# Editing a minibinder against a bacterial PIN domain protein

The target is a bacterial PIN domain-containing protein, and the binder is a 63-residue minibinder. Every structure and outcome here is computed, and no binding has been measured.

Target sequence: MSHAADSELVVVDASVAAMWVLSEAHSSSALSLAADWVRAEVQAIAPGFMLTEVTNAVYKRVRRGELSVSQAREALDVVLSFGVRLEESPDLHRRALDLAYRFNRPTPYDAHYLALAELHTCEVWTGDERLYNAVGPYFSWLRWVGTYQPTGNRPRER

Starting design: MKKEEKKKEEKEISAEELLELYMELLELYKENMKKSKDGKGYRRGKRIARKLERFIEALKKEL

Folding the sequences together gives this model.
């Protein structure tokens, strides 16, 4: 394989990353996506605060008694080790602000994932169906984990 | 002798399916570790594999 600078990129948000280690409705699809990316040498990228959001998701499970602190630490360690490349730049923040305004987002956080994907001309995958329904018609490269169709598994939702 | 709960609609994924996917990921990372040409890539792959193995074992205990 040639060096990674020419490899395909994909943006992943915290909801998908949390599904890798927390049992959620679309965890099978999220894990299958991760496996596809490893096989195809696709590099996952995200804004730096993606890890903060994952930490929050894991901690909520501890607060609900669904994980021990030890299990939560292990889950977080797995996500941290998956090699998602974290990116930060003034251009990311400027573009996220513009997208949040243009698409009337109540907060700019989800727009950072969209902005990063736009800056790299790549797809972004989200587990957030509400985001997908709200802005998906405007971003053909925004994918929702619920539309993932691995061989032999086909969601029949529309 | 009785059937299990069928009220798992918010969890449409069986624990066995999740385990299979984690095992697949583990093997993929192990293969990447073996392909690594430098010590940094090998150590990273080993760290990932070890953490994933531990997580898989915890999941198995709940089955």
């Amino acid at each position: 394989m040639s060096h990674a600078a020419d490899s395909e990129l994909v943006v992943v948000d915290a909801s998908v990353a949390a599904m890798w280690v927390l049992s959620e409705a679309h965890s099978s699809s999220a894990l299958s996506l991760a496996a596809d990316w490893v096989r195809a040498e696709v590099q996952a990228i995200a804004p730096g605060f993606m890890l903060t959001e994952v930490t929050n998701a894991v901690y909520k499970r501890v607060r609900r008694g669904e994980l021990s602190v030890s299990q939560a630490r292990e889950a977080l360690d797995v996500v941290l080790s998956f090699g998602v490349r974290l990116e930060e730049s003034p251009d990311l923040h400027r573009r996220a602000l513009d997208l949040a305004y243009r698409f009337n987002r109540p907060t700019p956080y989800d727009a950072h994932y969209l902005a990063l994907a736009e800056l790299h001309t790549c797809e972004v995958w989200t587990g957030d169906e509400r985001l997908y329904n709200a802005v998906g018609p405007y971003f053909s490269w925004l994918r929702w984990v619920g539309t993932y169709q691995p061989t032999g598994n086909r969601p029949r939702e529309r | 002798m009785k059937k299990e709960e069928k009220k798992k609609e918010e969890k449409e994924i069986s624990a066995e399916e999740l385990l299979e996917l984690y095992m697949e990921l583990l093997e993929l990372y192990k293969e990447n570790m073996k392909k690594s040409k430098d010590g940094k890539g090998y150590r990273r792959g080993k760290r990932i594999a070890r953490k994933l193995e531990r997580f898989i074992e915890a999941l198995k205990k709940e089955l």

The binder has an N-terminal loop and two helices. In the loop, I13 rests on target A25, S27 and S28. Along helix 1, L18, L21, L25, L28 and Y29 cover a mostly nonpolar stretch from target S27 to R39, with L25 also reaching target F82. Binder Y22 hydrogen bonds to the backbone of target W20, and binder E24 forms a salt bridge with target R39. Helix 2 lays I48, K51, F55 and E62 along the target helix that carries Q71 to S81.

Each candidate makes one binder edit to the template, the best design so far, and is compared with it.

## 1. R54N

Binder R54, in helix 2, only grazes target E74. With asparagine there, predicted binding is essentially unchanged. N54 finds no lasting partner, while binder F55 gains contact with target E74 and binder K51 leaves target D77. The arginine seems to contribute little in this pose, and the template keeps it.

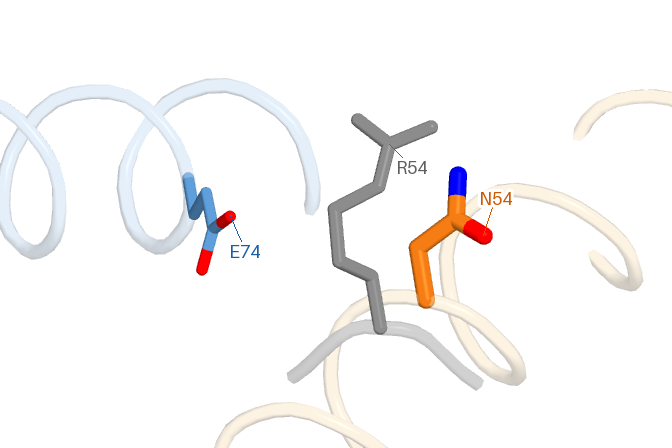
R54N beside target E74, with the old side chain in gray, the new one in orange and target residues in blue. In every panel, a dashed line is a polar contact in that particular model; the description keeps to bonds found in a majority of the models.

## 2. L52W

L52, also in binder helix 2, lightly brushes target V78. The much larger tryptophan is predicted to be harmless, though no improvement. W52 lies against target V78 and F82, and binder F55 again reaches target E74. There is evidently room for a large ring, but the added contact brings no advantage, and the edit is set aside.

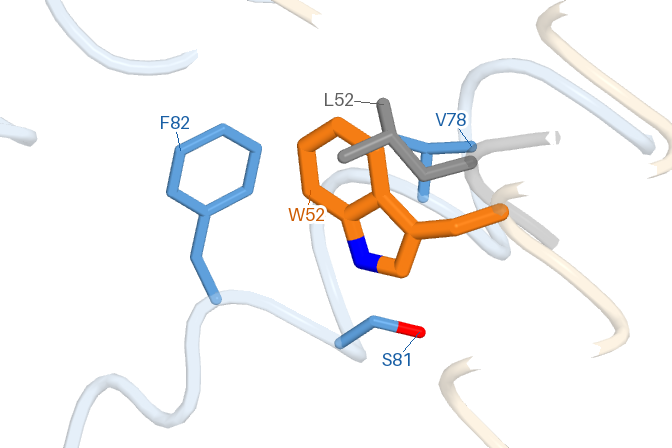
L52W with target V78, S81 and F82.

## 3. Y22H

Binder Y22, in helix 1, hydrogen bonds to the backbone of target W20 and leans on target L31. The histidine candidate is predicted to bind better and becomes the template.

H22 keeps both interactions. Elsewhere, binder I13, F55 and E62 gain packing against target S23, E74 and Q71, respectively, while binder E24 loses its salt bridge to target R39. A smaller ring that can still donate a hydrogen bond may let the binder settle more comfortably.

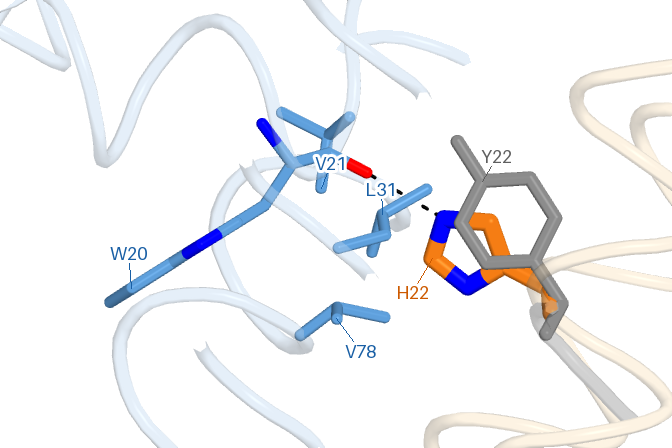
Y22H with target W20, V21, L31 and V78.

## 4. E62D

Near the end of binder helix 2, E62 both hydrogen bonds to and rests against target Q71. Shortening it to aspartate is predicted to be neutral. D62 keeps the hydrogen bond without the packing, and binder R54 forms a salt bridge with target E74. Either acid appears adequate here, and E62 stays.

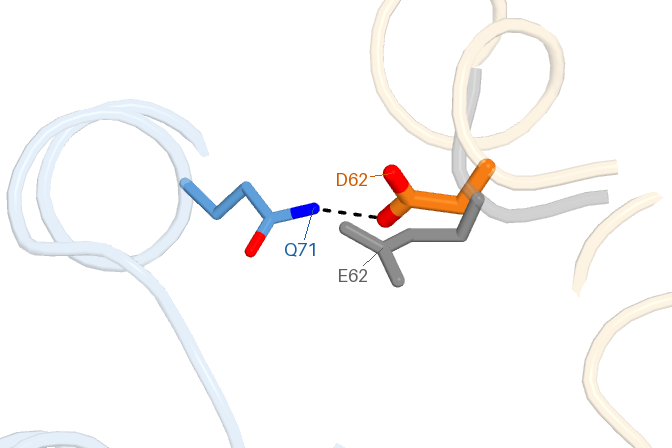
E62D beside target Q71.

## 5. F55W

Binder F55, in helix 2, sits among target V21, E74, A75 and V78. Tryptophan in its place is predicted to be harmful, so the template stands. W55 touches the same residues, but binder I13 loses target S23 and S27. The broader double ring may shift the binder enough to disturb its distant loop.

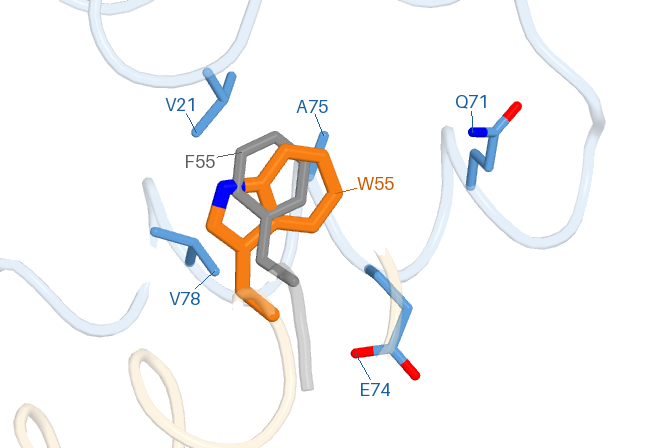
F55W with target V21, Q71, E74, A75 and V78.

## 6. I13L

In the template, the binder's loop residue I13 lies against target S23 and S27. With leucine, the candidate is predicted to bind more weakly and is dropped. Its placement on the target is uncertain, so no new contacts can be assigned. Since the two residues are isomers, shape may matter: isoleucine branches closer to the backbone and could steady the loop.

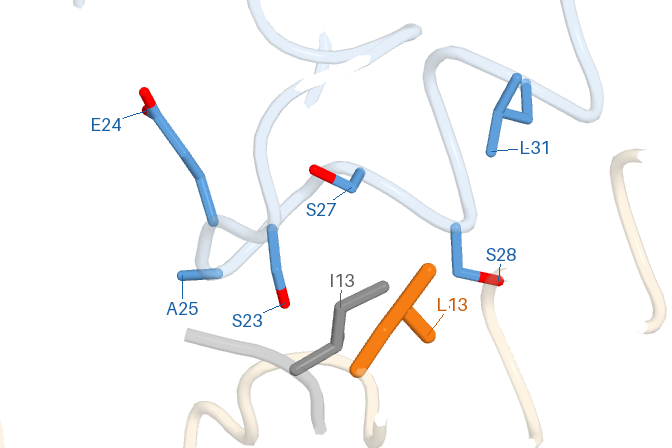
I13L with target S23, E24, A25, S27, S28 and L31.

## 7. L52I

Binder L52 now packs against target V78 and F82. Exchanging it for isoleucine gives a candidate predicted to bind far more tightly, and this is the new template.

I52 only skims those residues, and binder R54 gains a salt bridge to target E74. That bridge also appeared with E62D without benefit, so the contacts do not explain so large a gain. Isoleucine may alter how helix 2 sits in a way that neither leucine nor tryptophan does.

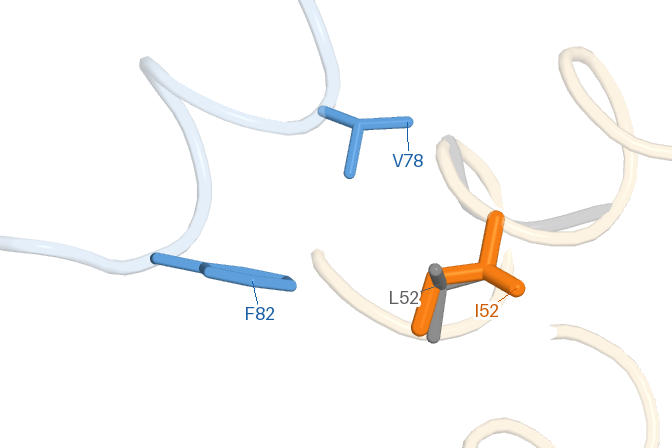
L52I with target V78 and F82.

## 8. L18V

L18, early in binder helix 1, rests on target L22. The valine candidate is predicted to bind far worse, and L18 is retained. The modelled complex is too uncertain to show what V18 touches. Valine is shorter and less favorable in a helix, so it may fall short of the target, weaken the helix, or both.

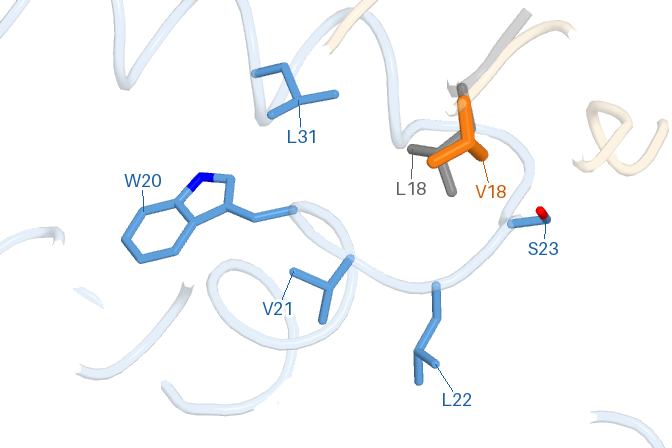
L18V with target W20, V21, L22, S23 and L31.

## 9. L28F

Further along helix 1, binder L28 contacts target A35, V38 and R39. Phenylalanine here is predicted to be helpful and is carried forward.

F28 has the same neighbors, and its ring plausibly covers the small nonpolar side chains and the arginine's hydrocarbon stem more fully. Binder L18 also gains target V21, binder L21 gains target S27, and the backbone of binder A58 hydrogen bonds to target Q71. Binder L25 gives up target A35.

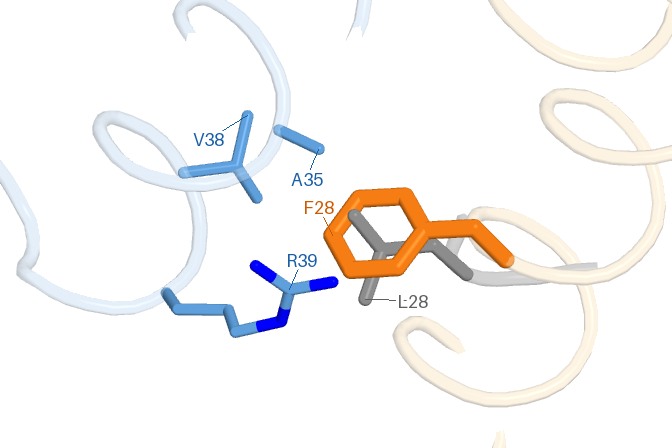
L28F with target A35, V38 and R39.

## 10. E12K

In the binder loop, E12 lies against target S23 and E24 and makes a salt bridge with target R61. Reversing its charge is predicted to be harmless, with no gain. K12 keeps the packing but puts a positive charge near target R61. The bridge therefore seems dispensable, perhaps because water competes for it. The template keeps E12.

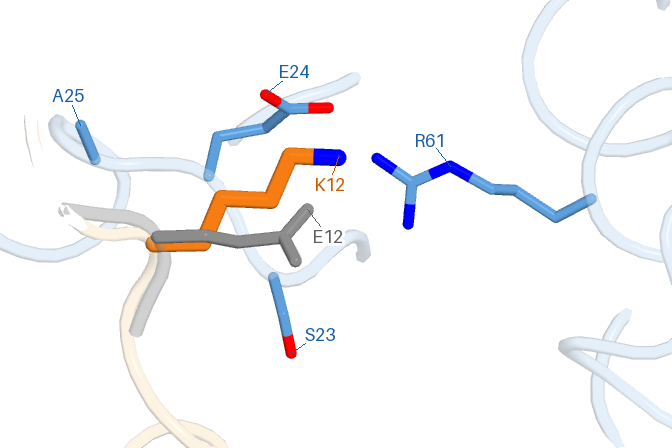
E12K with target S23, E24, A25 and R61.

## 11. E10K

Binder E10, in the same loop, hydrogen bonds to target H26 but sits near the like charge of target E129. The lysine candidate is level with the template by the score and is not adopted. K10 makes no persistent contact. Losing the hydrogen bond may offset relief from the repulsion, or both may be minor.

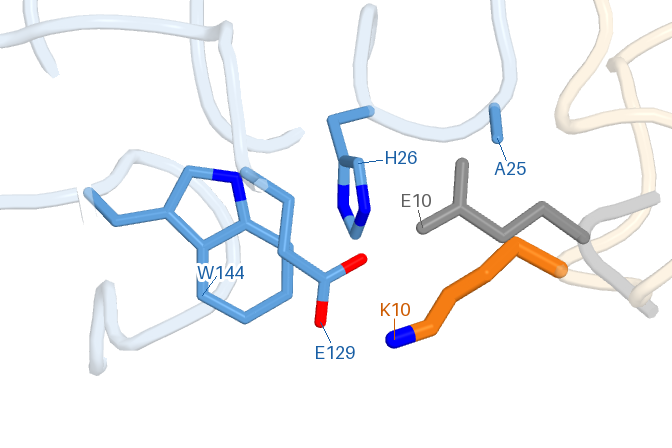
E10K with target A25, H26, E129 and W144.

## 12. F55Y

Binder F55 still lies among target V21, E74, A75 and V78. Adding a hydroxyl to make tyrosine leaves predicted binding about where it was, and F55 remains. Y55 preserves the packing and hydrogen bonds to the backbone of target V21, while binder H22 loses target L31. Taken with F55W, this suggests that the site suits a single aromatic ring, with or without the hydroxyl.

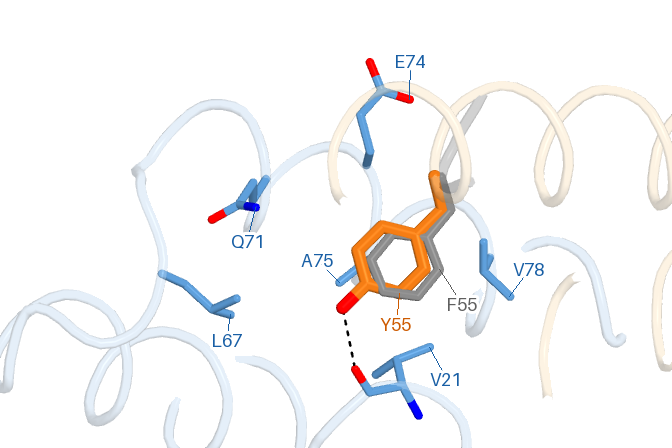
F55Y with target V21, L67, Q71, E74, A75 and V78.

## 13. K11P

Binder K11, in the loop, makes only glancing contact with target A25. Proline is predicted to be neither helpful nor harmful. P11 touches that alanine just as lightly, so the loop apparently tolerates a stiffer backbone without profiting from it. The template is unchanged.

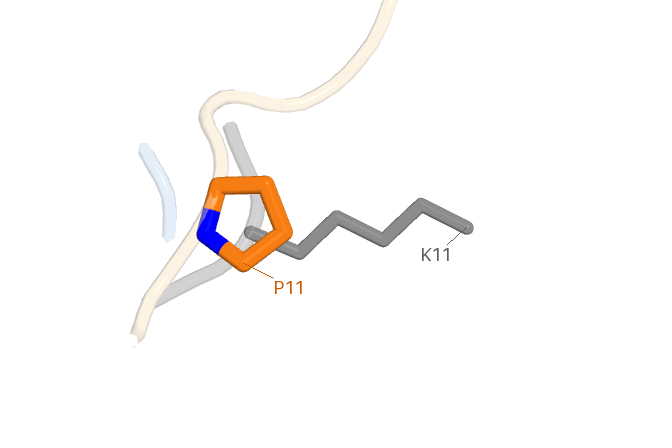
K11P, with no target residue near enough to draw.

## 14. E5R

E5, near the binder's N-terminus, has no regular partner on the target. The arginine candidate is predicted to bind about as well and is not kept. R5 finds no partner either, which likely explains why the charge reversal matters so little.

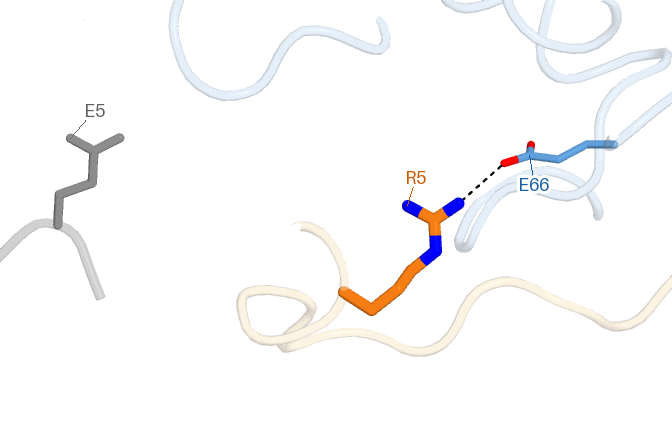
E5R with target E66, the old binder laid onto the new pose.

## 15. F28E

Binder F28 covers target A35, V38 and R39. With glutamate there, the candidate is far inferior by the score and is discarded. E28 forms a salt bridge with target R39, but the packing is gone. A charge pair appears to be a poor trade for the nonpolar cover that leucine and especially phenylalanine provide.

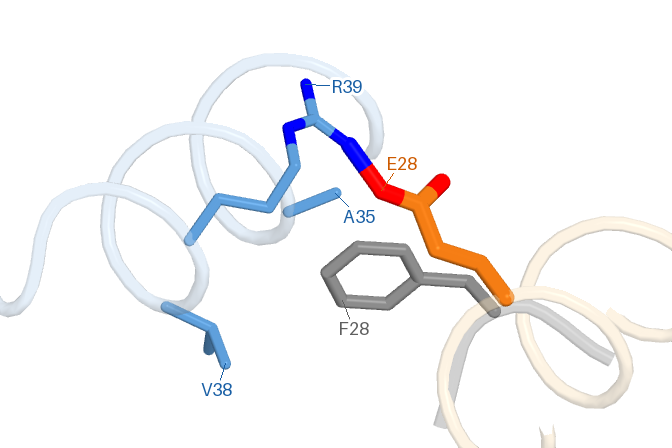
F28E with target A35, V38 and R39.

## 16. K8L

Binder K8, in the loop, makes no sustained contact with the target. Changing it to leucine is predicted to make no real difference. L8 also stays unengaged, presumably because no nonpolar surface lies within reach, and the template keeps its lysine.

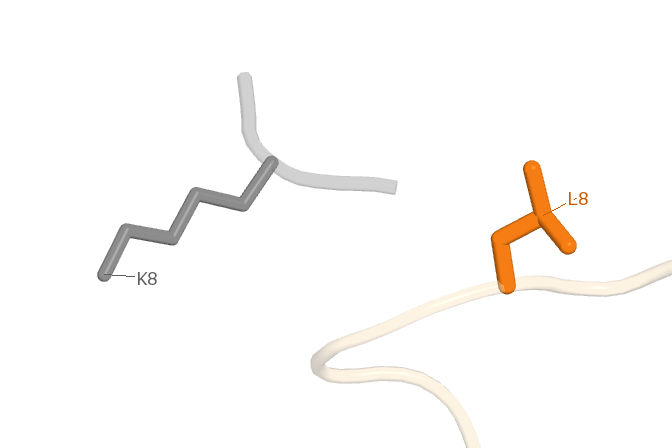
K8L, with the old binder laid onto the new pose and no target residue near enough to draw.

## 17. L25M

Binder L25, in helix 1, rests against target F82. Methionine is predicted to be harmless but no better, so L25 stays. M25 contacts target L31 instead, apparently exchanging one nonpolar partner for another of similar value.

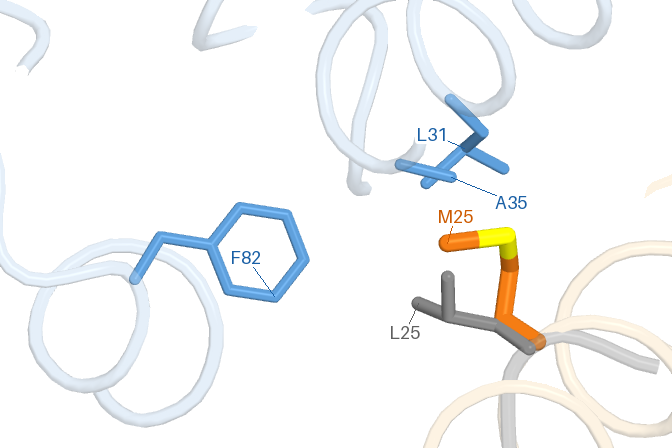
L25M with target L31, A35 and F82.

## The resulting design

The best design carries Y22H/L28F/L52I. It is predicted to bind far better than the starting design, and its interface is modelled with confidence.

Final sequence: MKKEEKKKEEKEISAEELLELHMELLEFYKENMKKSKDGKGYRRGKRIARKIERFIEALKKEL

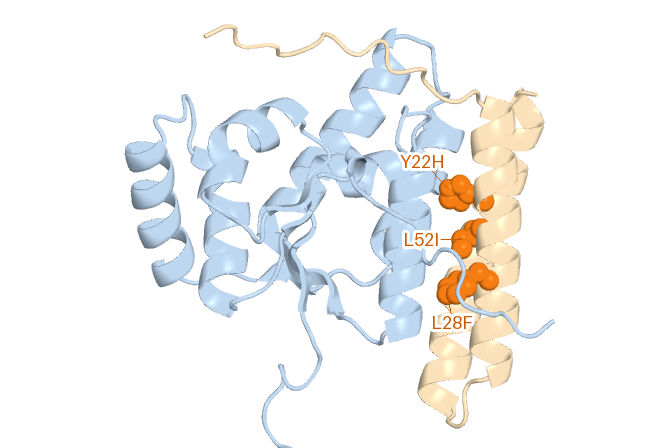
The whole final complex, with the target in pale blue, the binder in pale orange and the side chains that differ from the start as orange spheres.

## What this target wants

The predictions favor well-fitted nonpolar side chains along both binder helices. In helix 1, they favor leucine over valine at 18, against target V21 and L22, and histidine over tyrosine at 22, hydrogen bonding to the backbone of target W20. Position 25 accepts leucine or methionine. Position 28 does best with phenylalanine over target A35, V38 and R39.

In helix 2, the predictions favor isoleucine at 52, near target V78 and F82, and phenylalanine or tyrosine at 55, against target V21, E74, A75 and V78. Binder L21, Y29, I48, K51 and A58 also line the interface, but their preferences are untested. In the loop, isoleucine is favored over leucine at 13, against target S23 and S27.

Added salt bridges and hydrogen bonds do not reliably improve predicted binding, and the edits tried at binder positions 5, 8, 10, 11, 12, 54 and 62 change it little. The predictions argue against tryptophan at 55, against assuming that similar aliphatic residues are interchangeable at 13, 18 or 52, and against giving up nonpolar packing at 28 for a charge pair.